Reshaping an antibody against a helix-turn-helix protein

The target was a helix-turn-helix type 11 domain-containing protein from a Candidatus Aenigmatarchaeota archaeon, and the sequence used may be just one domain of it. The site combined the N-terminal tail, the helix that follows it, and a helix near the C-terminus, mixing hydrophobic and charged side chains.

Target sequence: MVVFSLDKTIKVLIALARERLTKKQKLILRYLRDNHENITVTSLVPVLSEKLNCSESAVWNNLRSLRKASLVSYGCLDSKGIPAKLTDFGEIVSRELEVRV

Starting antibody Fv: VH: EVQLVESGGGLVQPGGSLRLSCAASGFTITDAYIHWVRQAPGKGLEWVGLINPANGETIYDPKFQDRATISADNSKNTAYLQMNSLRAEDTAVYYCARFELPYMDYWGQGTLVTVSS VL: DIQMTQSPSSLSASVGDRVTITCRASRDIGNSLNWYQQKPGKAPKVLIYYLRYRKEGVPSRFSGSGSGTDYTLTISSLQPEDFATYYCLQQYDDTLTFGQGTKVEIK

The predicted pose of the binder on its target:
Amino acid sequence: MVVFSLDKTIKVLIALARERLTKKQKLILRYLRDNHENITVTSLVPVLSEKLNCSESAVWNNLRSLRKASLVSYGCLDSKGIPAKLTDFGEIVSRELEVRV
Amino acid sequence: EVQLVESGGGLVQPGGSLRLSCAASGFTITDAYIHWVRQAPGKGLEWVGLINPANGETIYDPKFQDRATISADNSKNTAYLQMNSLRAEDTAVYYCARFELPYMDYWGQGTLVTVSS
Amino acid sequence: DIQMTQSPSSLSASVGDRVTITCRASRDIGNSLNWYQQKPGKAPKVLIYYLRYRKEGVPSRFSGSGSGTDYTLTISSLQPEDFATYYCLQQYDDTLTFGQGTKVEIK
């Protein structure tokens, strides 16, 4: 197994993301890639619900999954005002990943 | 707050050894890679090697392979660099850095090692 | 072992100038190139990662490009805070290699 190689690690992670991320998760990453607004997660959720034609609950569930995967970041009650955005790893994945929706 | 603090630098005689410490706080070193990078005065950056503290695996630049040893003591949250057979060209500031995919995100302040007779 | 040849070793420039720094790898390293900035007395910090992505907070005047063996960092309009030394770093194989650095000085 490769111990340390940025190229191999990134390529493997992109392949896994292509296979295992849900359609909604891929669309959320694409939206954040294409929209560099400085907005909180609570303001973002209704926007994504409308854009993706799904419930706010579905948006929250997908955002929590993306945050757990270290692809997006956003604030919580203790960190109000922190913008919802892609992480550095999320920037790589969203731009190197081809979304077929 | 993530912090790395190097120590153990100072004056060393040619042929001697150095043992540097990299004390980490704000994260557990087994969750990351720790790199050693040095810089001779007025010169460029030079990568020495790395350790994965979770399993003890190390990789070195071939020019240091025979005389450098990187290790970690996970109970102290600390990584170490030992170099033997020191020469004047080993005079440098030695940095440790945390690697979190995809780059080295936190660096220590560096510790100066001077090799002089 | 992958060699990185960085050029120029130094350059003098004025505020507002377009600055181009080049790294050449001894083999194709794909997108596995980062750019670091270092100011005197400070540890380096990453500007550009995975060929072309800017770290958060890095101004848009910095851009990375290239492919194969030839890579470029561009500063589109040099600012007073950009006078520093710049390093490319390959992370393609299991070892890491810095270029020798480019010092950008005020003219």

The prefixes H: and L: mark the antibody's heavy and light chains, each numbered sequentially; residues without a prefix belong to the target. All structures and outcomes here were computed rather than measured, so real binding may differ. Each mutant was built on and compared with the baseline, the best design up to that point.

1. L:S32I/L:Q91I/L:D93I came out far behind the starting antibody in the prediction. L:Ser32 had hydrogen-bonded to the backbone of Asp7, L:Gln91 had rested against Leu6 and paired with its backbone, and L:Asp93 had grazed Phe4 and Ser5. The mutant could not be placed reliably. Branched isoleucines may have crowded this close approach to the target's main chain, but no single replacement could be blamed.

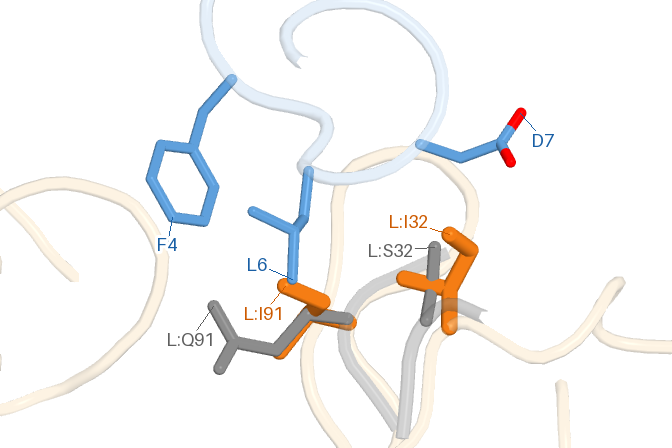
L:S32I and L:Q91I laid onto the earlier design's pose near Phe4, Leu6 and Asp7, with old side chains gray, new ones orange and target residues blue. The close-ups each come from a single predicted structure, whose polar contacts are dashed; a bond that most other predictions lack is treated as absent in the text.

2. L:Q91M alone left predicted binding about the same and was not kept. Methionine preserved the Leu6 contact and the backbone hydrogen bond, which needs no polar side chain. It also reached Phe4, without evident benefit.

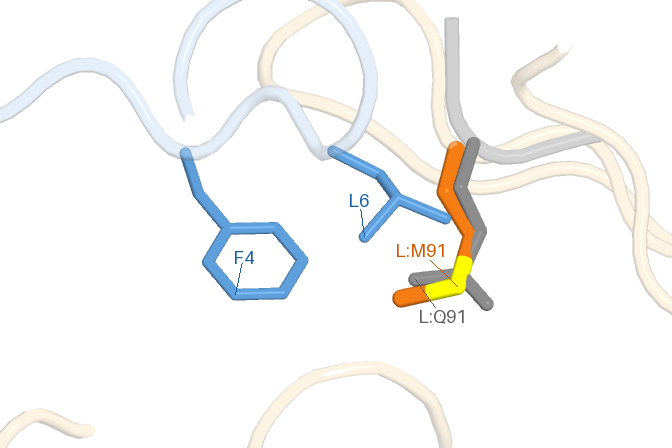
L:Q91M beside Phe4 and Leu6.

3. L:N31K/L:Q91M/L:D94N was predicted to strengthen binding and became the baseline. Where L:Asn31 had only brushed Glu96, the longer, positive lysine formed a salt bridge. L:Asn94 lay against Val3 and hydrogen-bonded to the Phe4 backbone, whereas the aspartate had hardly met the tail. L:Met91 again touched Phe4 and Leu6. Since methionine alone had been neutral, the gain probably involved one or both of its companions.

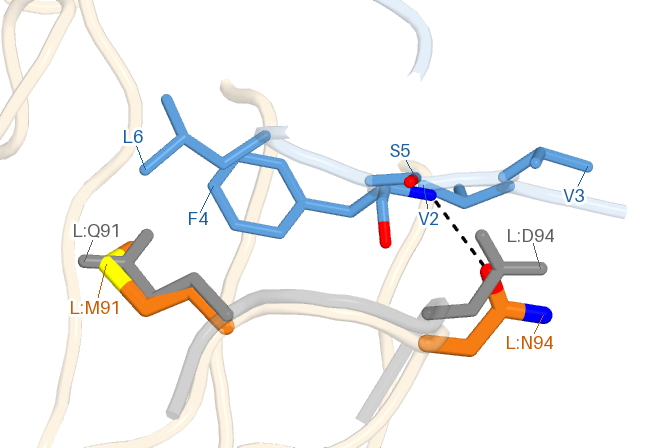
L:Q91M and L:D94N along the target from Val2 to Leu6.

4. With H:E57F/L:K31N/L:Y50R/L:M91D, predicted binding weakened sharply, and no dependable pose emerged. In the baseline, H:Glu57 had touched Val2, L:Lys31 had paired with Glu96, and L:Tyr50 had lain against Leu6, Ile10, Ile92 and Glu96. Putting charges in place of L:Tyr50 and L:Met91, both beside hydrophobic Leu6, was plausibly costly, as was removing the lysine, though these effects could not be separated.

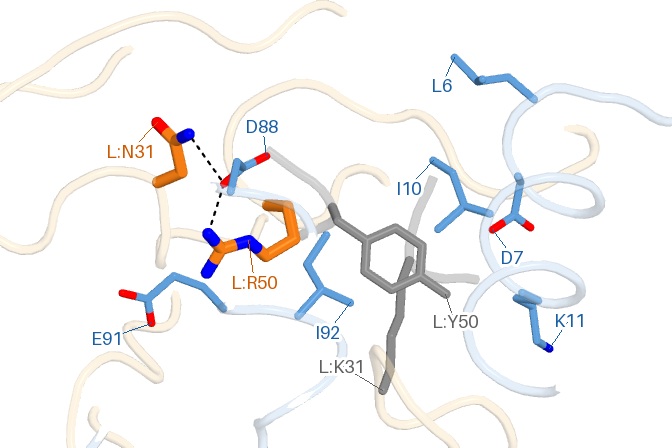
L:Y50R and L:K31N with target residues including Leu6, Asp7, Ile10 and Ile92.

5. L:R52D finished level with the baseline in the prediction and was set aside. The arginine's salt bridge to Glu96 disappeared, and aspartate found no lasting partner. That bridge was apparently dispensable, perhaps because L:Lys31 also engaged Glu96.

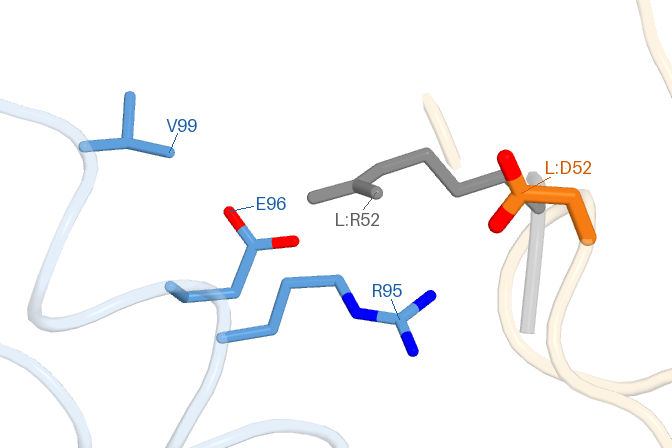
L:R52D near Arg95, Glu96 and Val99.

6. L:Y49K was predicted to weaken binding greatly. This framework tyrosine had covered Asp88 and Ile92 and hydrogen-bonded to both the side chain and backbone of Asp88. Lysine might seem a natural partner for aspartate, yet the mutant had no reliable placement, suggesting that charge could not substitute for the broad ring.

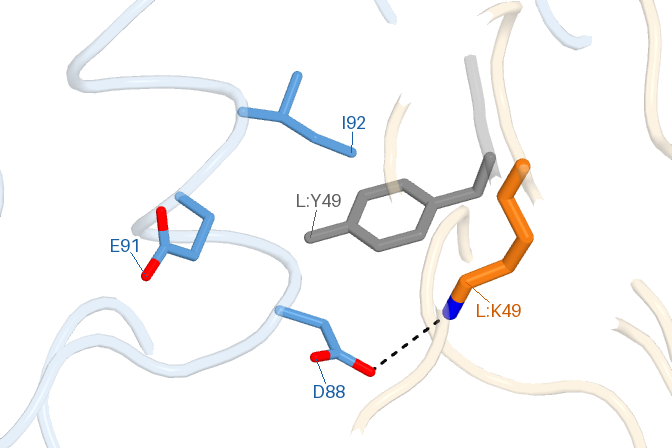
L:Y49K with Asp88, Glu91 and Ile92.

7. H:F99L made no appreciable difference to the prediction, so the baseline stood. Leucine in this CDR-H3 position still touched Phe4, although nearby H:Leu101 lost contact with Ile10. A smaller hydrophobic side chain seemed sufficient here.

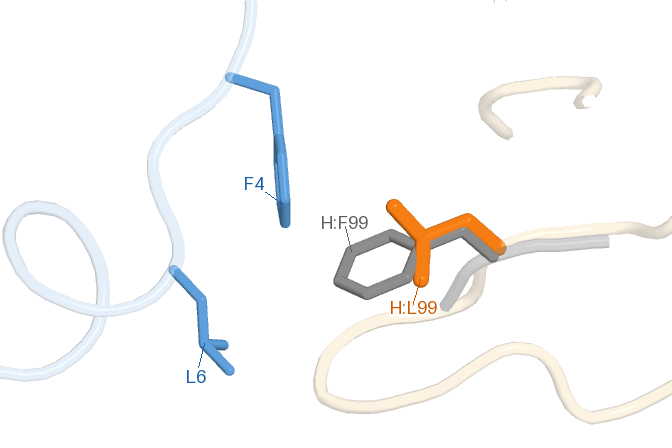
H:F99L beside Phe4 and Leu6.

8. For H:Y103D, predicted binding was essentially unchanged, and the replacement was dropped. Tyrosine had leaned on Asp88 and hydrogen-bonded to it; aspartate instead put two negative charges close together. New interactions may have compensated: L:Lys55 formed a salt bridge with Asp88, and L:Tyr50 hydrogen-bonded to Asp7.

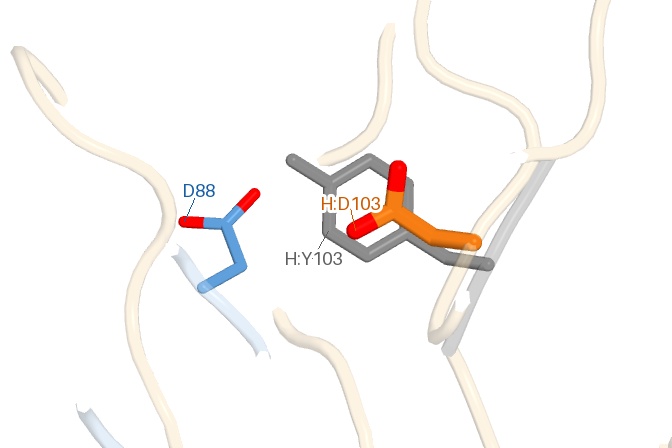
H:Y103D next to Asp88.

9. H:Y103H came out ahead in the prediction and was carried forward. Histidine retained the tyrosine's hydrogen bond and close contact with Asp88, while the L:Lys55 salt bridge appeared again. Both smaller replacements may have given that lysine room, but only histidine also remained a favorable partner for Asp88.

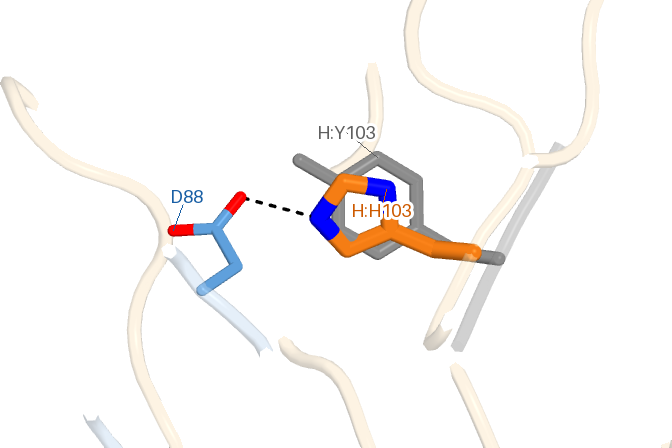
H:Y103H next to Asp88.

10. H:E100K/L:R52D/L:D93S/L:L96N was predicted to strengthen binding, making it the new baseline. None of the new side chains held a steady target contact. L:Arg52 gave up its Glu96 bridge, L:Leu96 its packing against Phe4, and L:Asp93 a faint touch on Phe4; H:Glu100 had had no partner. Elsewhere, the L:Lys31 backbone gained a hydrogen bond to Asp7, and L:Tyr92 traded its backbone hydrogen bond to Ser5 for packing. These shifts did not clearly explain the improvement.

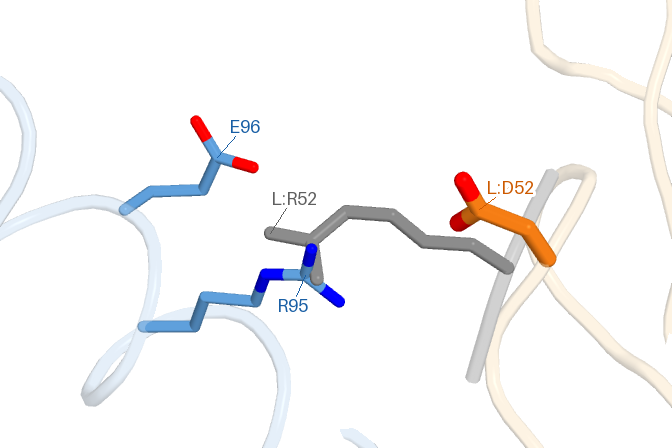
L:R52D near Arg95 and Glu96.

11. H:Y33E/H:I59F/L:G30W/L:Y53R fell far behind in the prediction, with no trustworthy pose. H:Tyr33 had touched Met1, L:Gly30 had skimmed Asp7, and H:Ile59 had had no stable contact. L:Tyr53 had lain across Ile92 and Arg95 while hydrogen-bonding to Glu96. Lost aromatic surfaces, a bulky tryptophan, or repulsion from Arg95 could each have contributed.

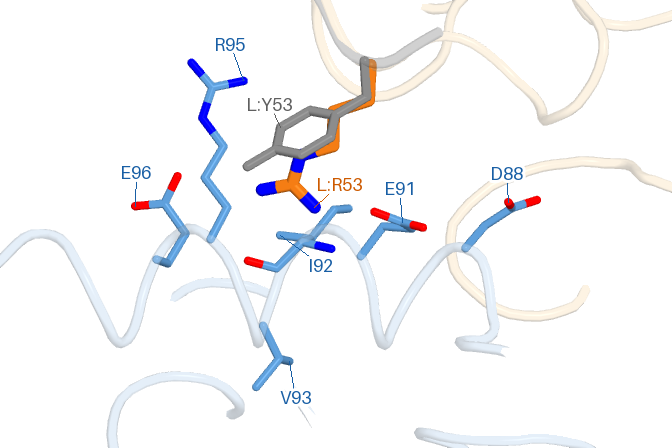
L:Y53R laid onto the earlier design's pose, with target residues including Ile92, Arg95 and Glu96.

12. L:Y49L weakened predicted binding and was discarded. Leucine still touched Asp88 but no longer reached Ile92. Contacts gained elsewhere, including H:Phe99 with Phe4 and L:Tyr50 with Leu6, did not make up the difference. Together with the lysine result, this suggested that the ring's reach and shape mattered.

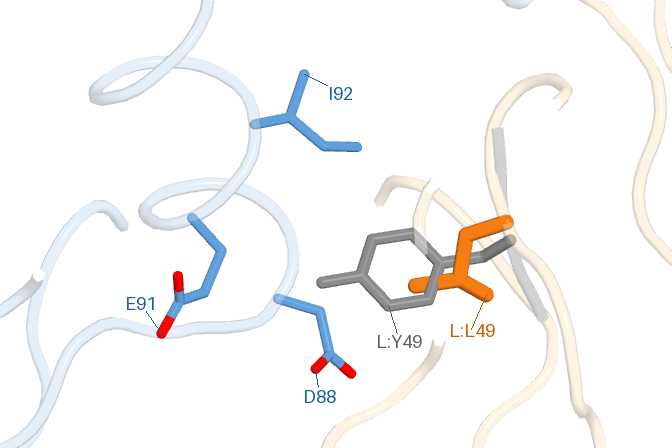
L:Y49L with Asp88, Glu91 and Ile92.

13. The prediction put L:N34A/L:Y49K/L:Y53R far behind the baseline. L:Lys49 formed a salt bridge with Asp88 but lost Ile92, while Asp88 lost its hydrogen bond to H:His103 and its bridge to L:Lys55. L:Arg53 gave up Ile92 and Glu96 and sat against the like-charged Arg95. L:Ala34 shed a marginal Leu6 contact, although other residues closed in on Leu6. The damage probably centered on the C-terminal helix, consistent with the earlier loss from L:Y49K alone.

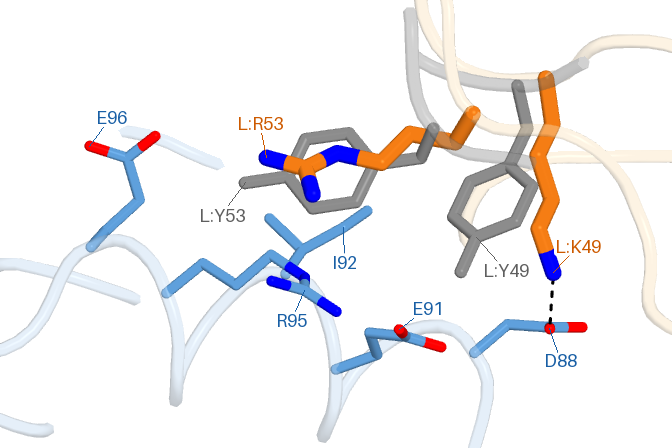
L:Y53R and L:Y49K with Asp88, Glu91, Ile92, Arg95 and Glu96.

14. H:T30S/H:D31N/H:N55S/H:E57D roughly tied with the baseline in the prediction and was not adopted. These CDR-H1 and CDR-H2 positions made no sustained target contact before or after, which probably explained their tolerance. L:Tyr50 picked up a contact with Leu6, to no evident advantage.

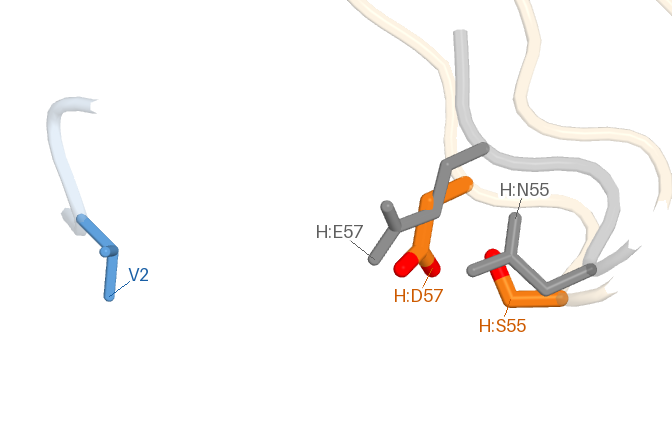
H:E57D and H:N55S with Val2.

15. H:N52Y had little effect on predicted binding, and the baseline stayed. Asparagine had had no steady partner, and the larger tyrosine only grazed Met1, apparently too lightly to matter.

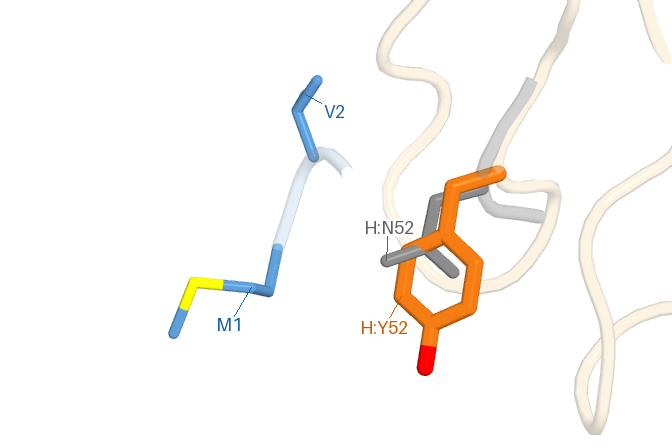
H:N52Y near Met1 and Val2.

The best design overall was mutant 10, which came out far ahead of the starting antibody in the prediction and had a confidently modelled interface. It carried H:E100K/H:Y103H and L:N31K/L:R52D/L:Q91M/L:D93S/L:D94N/L:L96N, accumulated from mutants 3, 9 and 10.

Final sequence: VH: EVQLVESGGGLVQPGGSLRLSCAASGFTITDAYIHWVRQAPGKGLEWVGLINPANGETIYDPKFQDRATISADNSKNTAYLQMNSLRAEDTAVYYCARFKLPHMDYWGQGTLVTVSS VL: DIQMTQSPSSLSASVGDRVTITCRASRDIGKSLNWYQQKPGKAPKVLIYYLDYRKEGVPSRFSGSGSGTDYTLTISSLQPEDFATYYCLQMYSNTNTFGQGTKVEIK

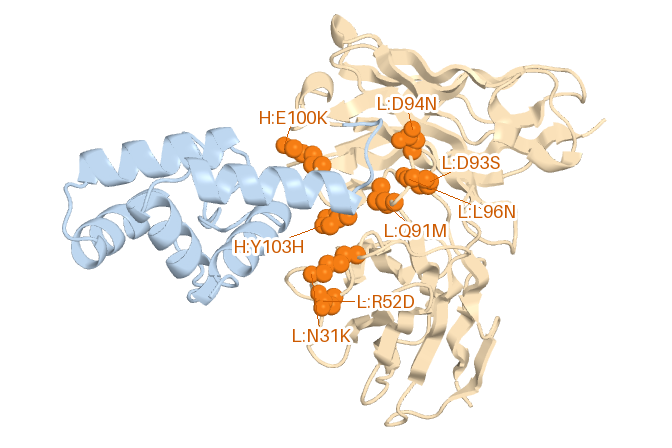
The whole final complex, with the target pale blue, the antibody pale orange and side chains that differ from the start as orange spheres.

The predictions favored a binder that covered the hydrophobic patch of Ile10, Phe89 and Ile92 with aromatic and nonpolar side chains: tyrosines at L:49, L:50 and L:53, alongside H:Leu101 and H:Pro102. The evidence was most direct for L:Tyr49, where both lysine and leucine fell behind.

Around that patch, they favored hydrogen-bonding and oppositely charged partners: H:His103 and L:Lys55 for Asp88, L:Lys31 for Glu96, and L:Glu56, which was never varied, for Lys85. Near the N-terminus, L:Lys31 and the small L:Ser32 hydrogen-bonded to Asp7, while either methionine or glutamine at L:91 lay against Leu6 and paired with its backbone. L:Tyr92 and H:Tyr33 met Ser5 and Met1.

The predictions argued against trading interface tyrosines for charged residues, even when a salt bridge was on offer. More tentatively, because these replacements came in groups, they disfavored arginine beside Arg95, aspartate beside Leu6, and bulky or branched side chains where the light chain ran close to Leu6 and Asp7.